# Nanobody mutations against a CobQ/CobB/MinD/ParA domain protein

A helix-borne tryptophan, with an arginine beside it and strands and loops nearby, marks this site on a CobQ/CobB/MinD/ParA nucleotide binding domain-containing protein from Actinomycetota. The binder is a 122-residue nanobody. All structures and binding effects described here are computed, not measured.

Target sequence: MFLCWSAKGGSGTTVVAASLALVLSHRRPTVLVDLAADAPAALGIAEPSGPGVVDWLASPTADAAALWRLATPATDTLQLLPRGQQTASTGLRWAELAAVLGEYDGTVVIDAGTGTPPSTLFEAATHRLLVTRPCYLALRRAVGCGVQPTGVVLVAEPGRALGARDVERALGAPVLAELPYDPAVARAVDAGLLATRLPRSLAHQIGQQVLRDAA

Starting nanobody: EVQLVESGGGLVQPGGSLTLSCAASGFGFWFYAMAWYRQAPGKKRELVAGIFFFGATYYADSVKGRFTISRDNAKNSVYLQMNSLRAEDTAVYYCAAGRSNSTLGIDDMDYWGQGTLVTVSS

Structure prediction before any mutation:
């Protein structure tokens, strides 16, 4: 189970999570869990109008089958669990979600968006990927979250001051991939074409670490 | 070209067992719900059993406890283990595939096999 999160908004978490899910879906049936609500637009999927994962989380009695019935196709090998419409922030069944996702006989990628993920979900993930920009303020915020990633995905930006080594030193975790600043990637995301224009460098860098461990 | 190919039908005595197989090709099997339907002469085609991509199963009341559906995603195959067979189980059995995560109705099925005959005869 892969968990993608960022300490600061605008760090590219959805692009990383969707790209990782697309790469993994070539190997095993993959489910992308969208807690940030941005994945449908990035993947070019119609915005779901019904309940989603947060609606399930807020339901005291919904079972595992009810969660999976929320899934919608993204590709032939990728399903999306959309965020849904519920706005509740407390009383959510995070431990039950982690248990249901952990029992799935396929690959799960979670787009947790911005902010420290719930501890039960974080601890259940085998791969905890912090998505961050290589700038001082983003790193200070990431260190201040007080949680330990298993790896870091750097999202490049113009005028960056720090290299991957500086990031690794500050976070105590390896940089697994560097997503270059590439206008073609940004245009693919804005156009909802990420599924057809996935950057090969991102797939290769993540594949060097993830595919060895997942095999 | 999409194909669903059933096998394993035949003649069996009451109380006997058969295993039906359905081999799928030409589509992304992993996220399809798979179902077995049957049709006896002069009767409507009826849902017997189904299995969703997430492993949840459905059984018609007439076959609960006697039949077991399973799938093997690595082989793109679905199976129906039929035990304690009865004369009323005699029918042509059809494999079907659909993308719904909630329902297994005839209108939810995108693809159908040719059928395999099961005859339960004393």

Numbering is sequential along each chain rather than by an antibody scheme. Each mutation is made in the working design, the best nanobody so far.

## Y58→E

Q: Binder Y58, in CDR2, has no steady contact with the target. What does glutamate do there?

A: It is predicted to strengthen binding. E58 forms a salt bridge with target R69, and this charge pairing probably explains the gain. Binder F54 also comes to rest against R69, while binder R99 gains a hydrogen bond to the target's T75 backbone and a salt bridge with D76. The working design takes on E58.

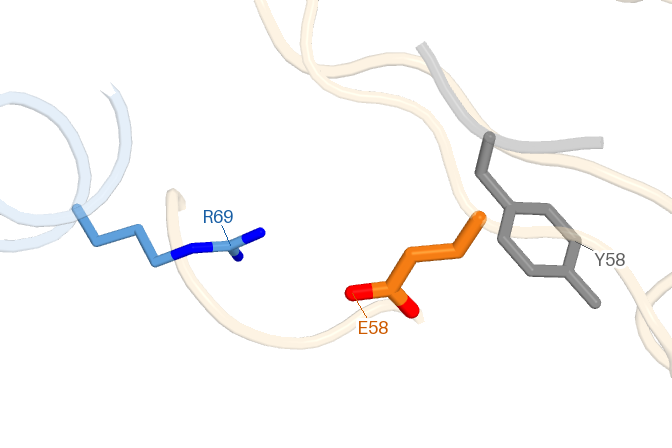
Y58→E beside target R69, with the old side chain in gray, the new one in orange and the target in blue. Each close-up shows one of several predicted models, with close polar atoms joined by dashes; some don't hold up in repeat predictions, and the text doesn't count them.

## N101→P

Q: Binder N101, in CDR3, lies against target R69 and hydrogen-bonds to Q79 and the A71 backbone. How does proline compare?

A: This design is far less likely to bind, by the model, which finds no reliable placement for it. Proline cannot make asparagine's side-chain hydrogen bonds and may also distort the loop.

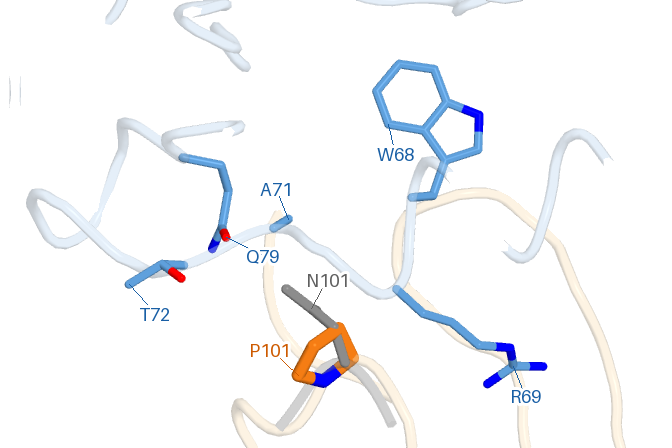
N101→P with target R69, A71 and Q79.

## N101→Q

Q: What if glutamine replaces binder N101 against target R69, A71 and Q79?

A: Predicted binding weakens sharply, and no dependable complex emerges. The amide survives, but an extra methylene probably pushes it out of register with its partners.

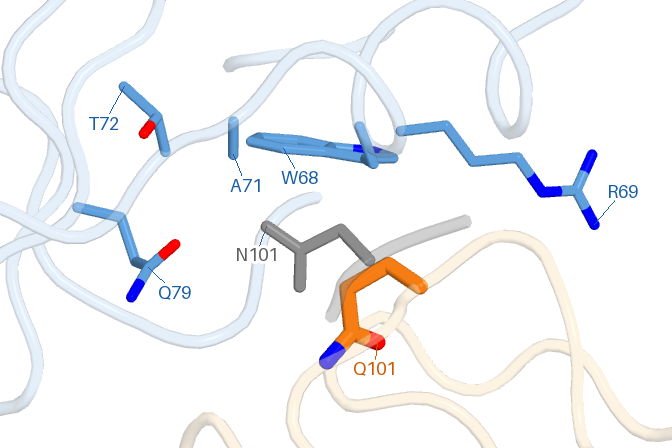
N101→Q near target R69, A71 and Q79.

## N101→T

Q: How does threonine fare in place of binder N101, the hydrogen-bond partner of target A71 and Q79?

A: It is predicted to weaken binding. T101 touches and hydrogen-bonds to target R69 but loses both original bonds, perhaps because its hydroxyl cannot span them. Binder R99 trades its salt bridge with target D76 for a hydrogen bond to Q79. N101 stays.

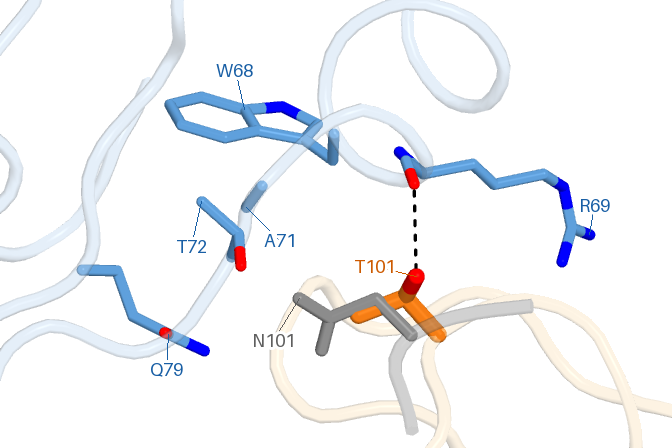
N101→T alongside target R69, A71 and Q79.

## S102→R

Q: Binder S102, in CDR3, only grazes target R69. What happens with arginine?

A: By the model, the nanobody is more likely to bind. R102 hydrogen-bonds to the backbone of target R69, although binder R99 loses its bond to target T75. A long side chain reaching the backbone may explain why one arginine is useful beside another despite their like charges. R102 joins E58 in the working design.

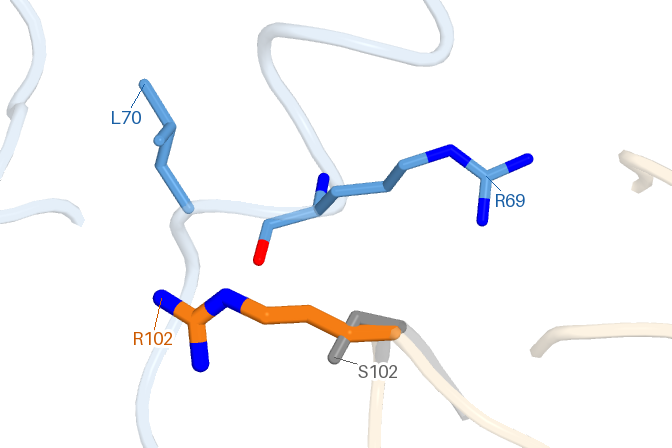
S102→R with target R69 and L70.

## W30→F

Q: Binder W30, in CDR1, rests on target P29 and D105 and hydrogen-bonds to Y104. What follows from a change to phenylalanine?

A: Binding is predicted to strengthen. F30 keeps target P29, leaves D105 and lies against Y104 without the hydrogen bond. The smaller ring may fit more comfortably against the proline and tyrosine. F30 is carried forward.

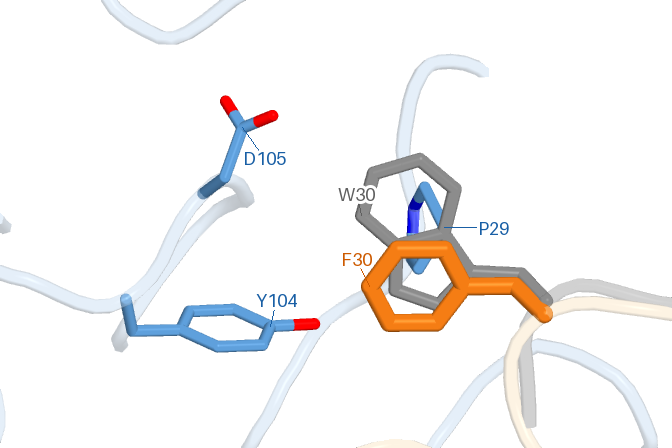
W30→F among target P29, Y104 and D105.

## F31→H

Q: Binder F31, also in CDR1, contacts target P29, T30, V31, T77, L78 and Q79. How does histidine do?

A: The mutation is predicted to weaken binding greatly, and the model cannot place the nanobody with confidence. A smaller, polar ring probably suits the nonpolar parts of this patch poorly.

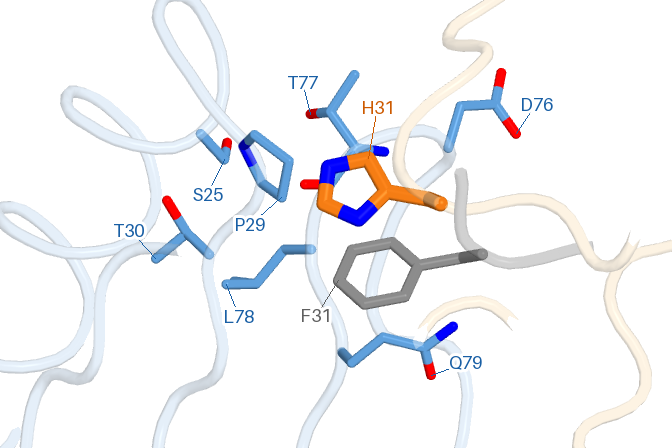
F31→H with target P29, T30, T77, L78 and Q79.

## F54→W

Q: Binder F54, in CDR2, sits on the target helix at A65, W68 and R69. What is the effect of tryptophan?

A: The model rates this design much less likely to bind. W54 keeps target W68 and R69 but loses A65, and binder N101 no longer leans on R69. The double ring may be too bulky to sit as phenylalanine does.

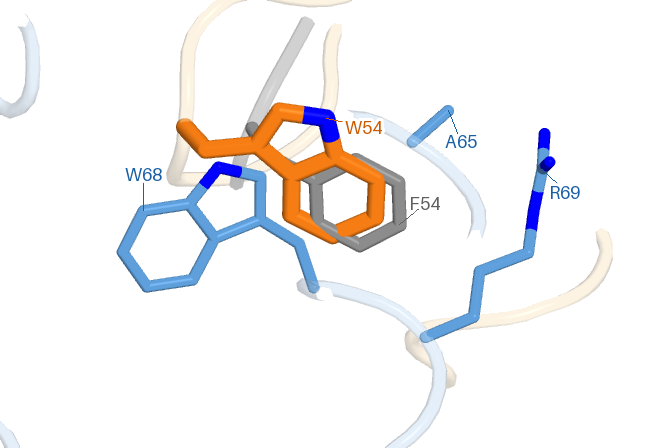
F54→W beside target A65, W68 and R69.

## F31→L

Q: Binder F31 bridges target stretches P29–V31 and T77–Q79. What if it becomes leucine?

A: A large loss in binding is predicted. L31 touches only target D76 and Q79. Binder N101 also loses its hydrogen bond to Q79, and binder R102 its packing against target R69. Hydrophobicity alone apparently cannot replace the broad, flat ring.

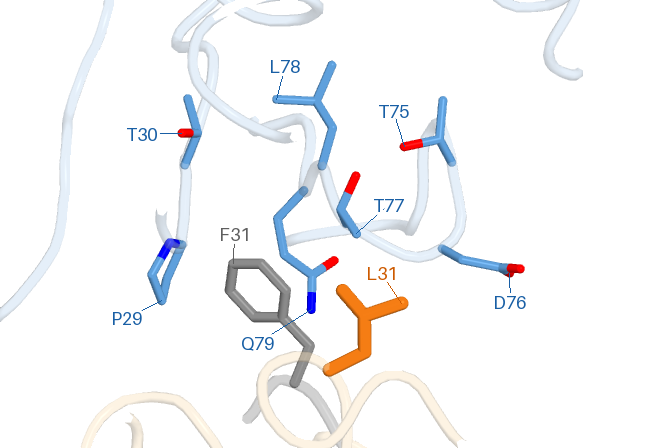
F31→L near target P29, T30, D76 and Q79.

## N101→I

Q: Binder N101 touches target R69 while bonding to A71 and Q79. What does isoleucine change?

A: Binding becomes far less likely, by the model, with no trustworthy pose. Isoleucine branches like threonine but lacks a hydroxyl, so its larger penalty suggests that this position needs a compact polar group.

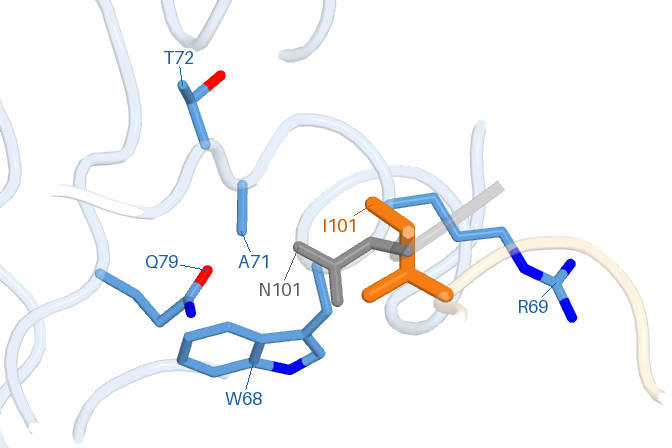
N101→I with target R69, A71 and Q79.

## F31→N

Q: How does asparagine compare with binder F31, which covers target P29–V31 and T77–Q79?

A: It is predicted to weaken binding. N31 leaves the first stretch and hydrogen-bonds to target Q79 and the T75 and D76 backbones. Binder G28 and Y32 add bonds to target D76. These polar contacts may partly repay the lost packing, making the penalty milder than with histidine or leucine.

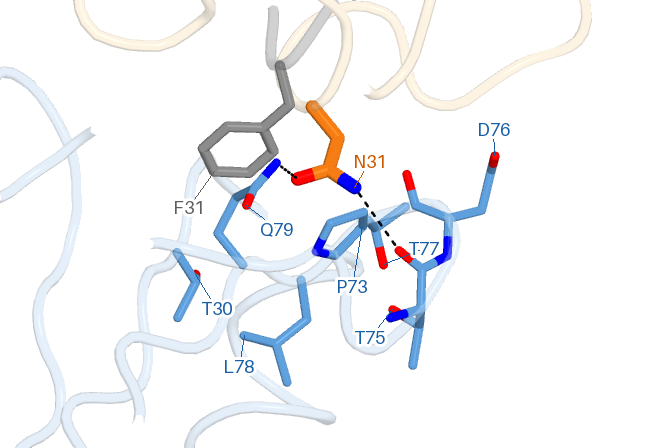
F31→N alongside target T75, D76, T77 and Q79.

## F54→I

Q: What happens when isoleucine replaces binder F54 against target A65, W68 and R69?

A: Modelled binding is much weaker. I54 meets target W68 and Y104, giving up A65 and R69. A short, branched side chain seems unable to cover the helix as the ring does.

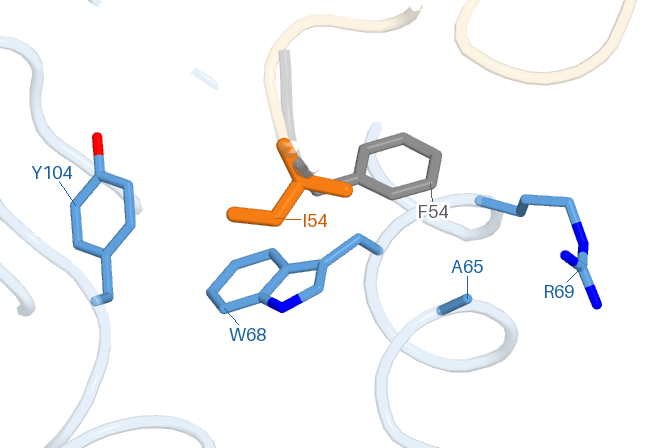
F54→I with target A65, W68, R69 and Y104.

## F31→I

Q: Binder F31 lies across target P29–V31 and T77–Q79. How does isoleucine fare here?

A: The design is less likely to bind, by the model. I31 contacts target P73 and D76–Q79, and its backbone hydrogen-bonds to Q79. Losing P29–V31 is a plausible cost, and binder F30 also comes off target Y104. The contacts do not clearly explain why leucine fares worse still. F31 stays.

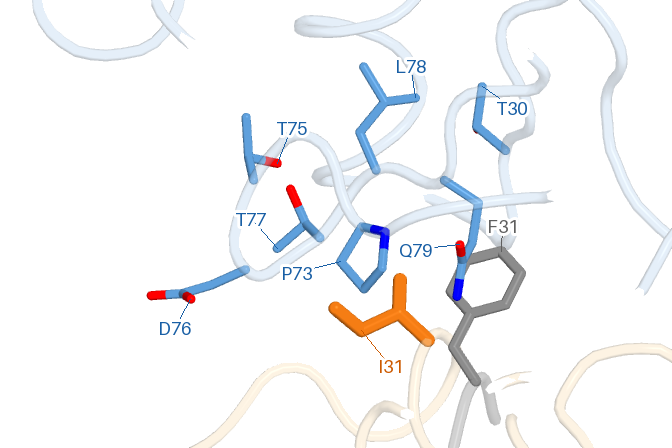
F31→I near target P73, D76, T77, L78 and Q79.

## F54→H

Q: Binder F54 presses on target A65, W68 and R69. What does a histidine ring do instead?

A: It is predicted to weaken binding substantially. H54 retains only target W68, and binder F31 loses touch with target T30. Aromaticity seems insufficient when the ring is smaller and more polar.

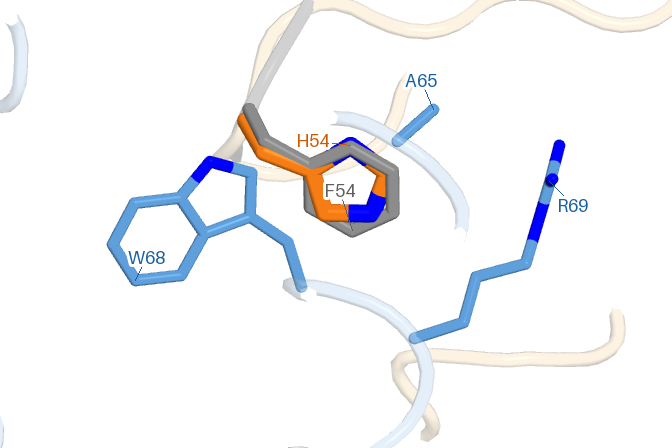
F54→H beside target A65, W68 and R69.

## R99→Y

Q: In the working design, binder R99 of CDR3 touches target P73 and again hydrogen-bonds to the T75 backbone. What about tyrosine?

A: Predicted binding weakens. Y99 keeps both interactions and adds packing with target T75, D76 and Q79. Binder N101 gains hydrogen bonds to target W68 and R69, while binder R102 stops lying against R69. The contacts do not readily explain the result, though losing a positive charge near target D76 may matter. R99 stays.

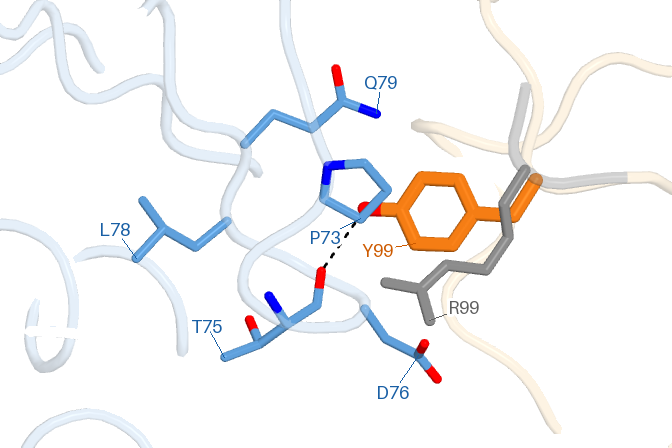
R99→Y with target P73, T75, D76 and Q79.

## F54→D

Q: What if aspartate takes the place of binder F54 on target A65, W68 and R69?

A: The model finds binding far less likely and gives no convincing arrangement. Although target R69 offers an opposite charge, aspartate probably sacrifices too much nonpolar surface and is costly to bury. F54 stays.

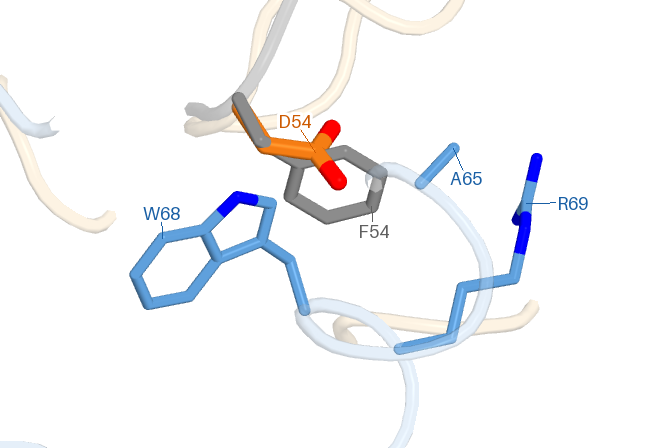
F54→D, laid onto the working design's pose, with target A65, W68 and R69.

## Y58→E/S102→R/W30→F

The best design overall carries Y58→E/S102→R/W30→F. By the model, it is far more likely to bind than the starting nanobody, and its interface is predicted with confidence.

Final nanobody: EVQLVESGGGLVQPGGSLTLSCAASGFGFFFYAMAWYRQAPGKKRELVAGIFFFGATEYADSVKGRFTISRDNAKNSVYLQMNSLRAEDTAVYYCAAGRSNRTLGIDDMDYWGQGTLVTVSS

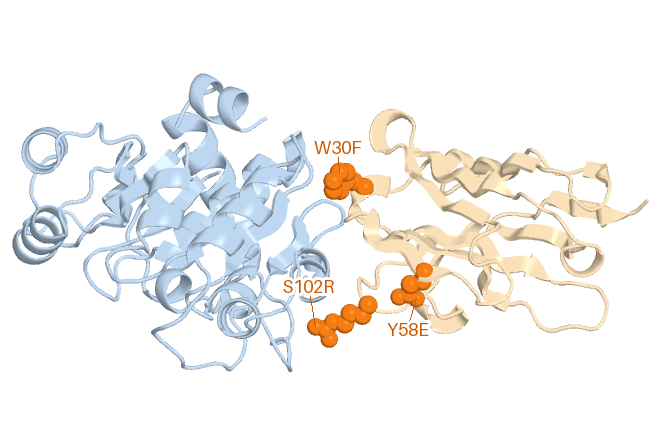
The whole final complex, with the target in pale blue, the binder in pale orange and mutated side chains F30, E58 and R102 as orange spheres.

## What this target wants from a binder

The predictions favor two phenylalanines and an asparagine at the heart of the interface. Binder F31 bridges target P29–V31 and T77–Q79, binder F54 covers target A65, W68 and R69, and binder N101 hydrogen-bonds to target A71 and Q79. Binder F53 also rests on target W68, though its importance is untested.

Around this core, the model prefers glutamate at binder position 58 to pair with target R69, arginine at 102 to reach that residue's backbone, phenylalanine over tryptophan at 30, and arginine over tyrosine at 99.

The predictions argue against aliphatic or polar replacements at binder positions 31 and 54, a larger ring at 54, and longer, branched or rigid residues at 101. Extra contacts alone are a poor guide, since several designs gain them and are still predicted to bind more weakly.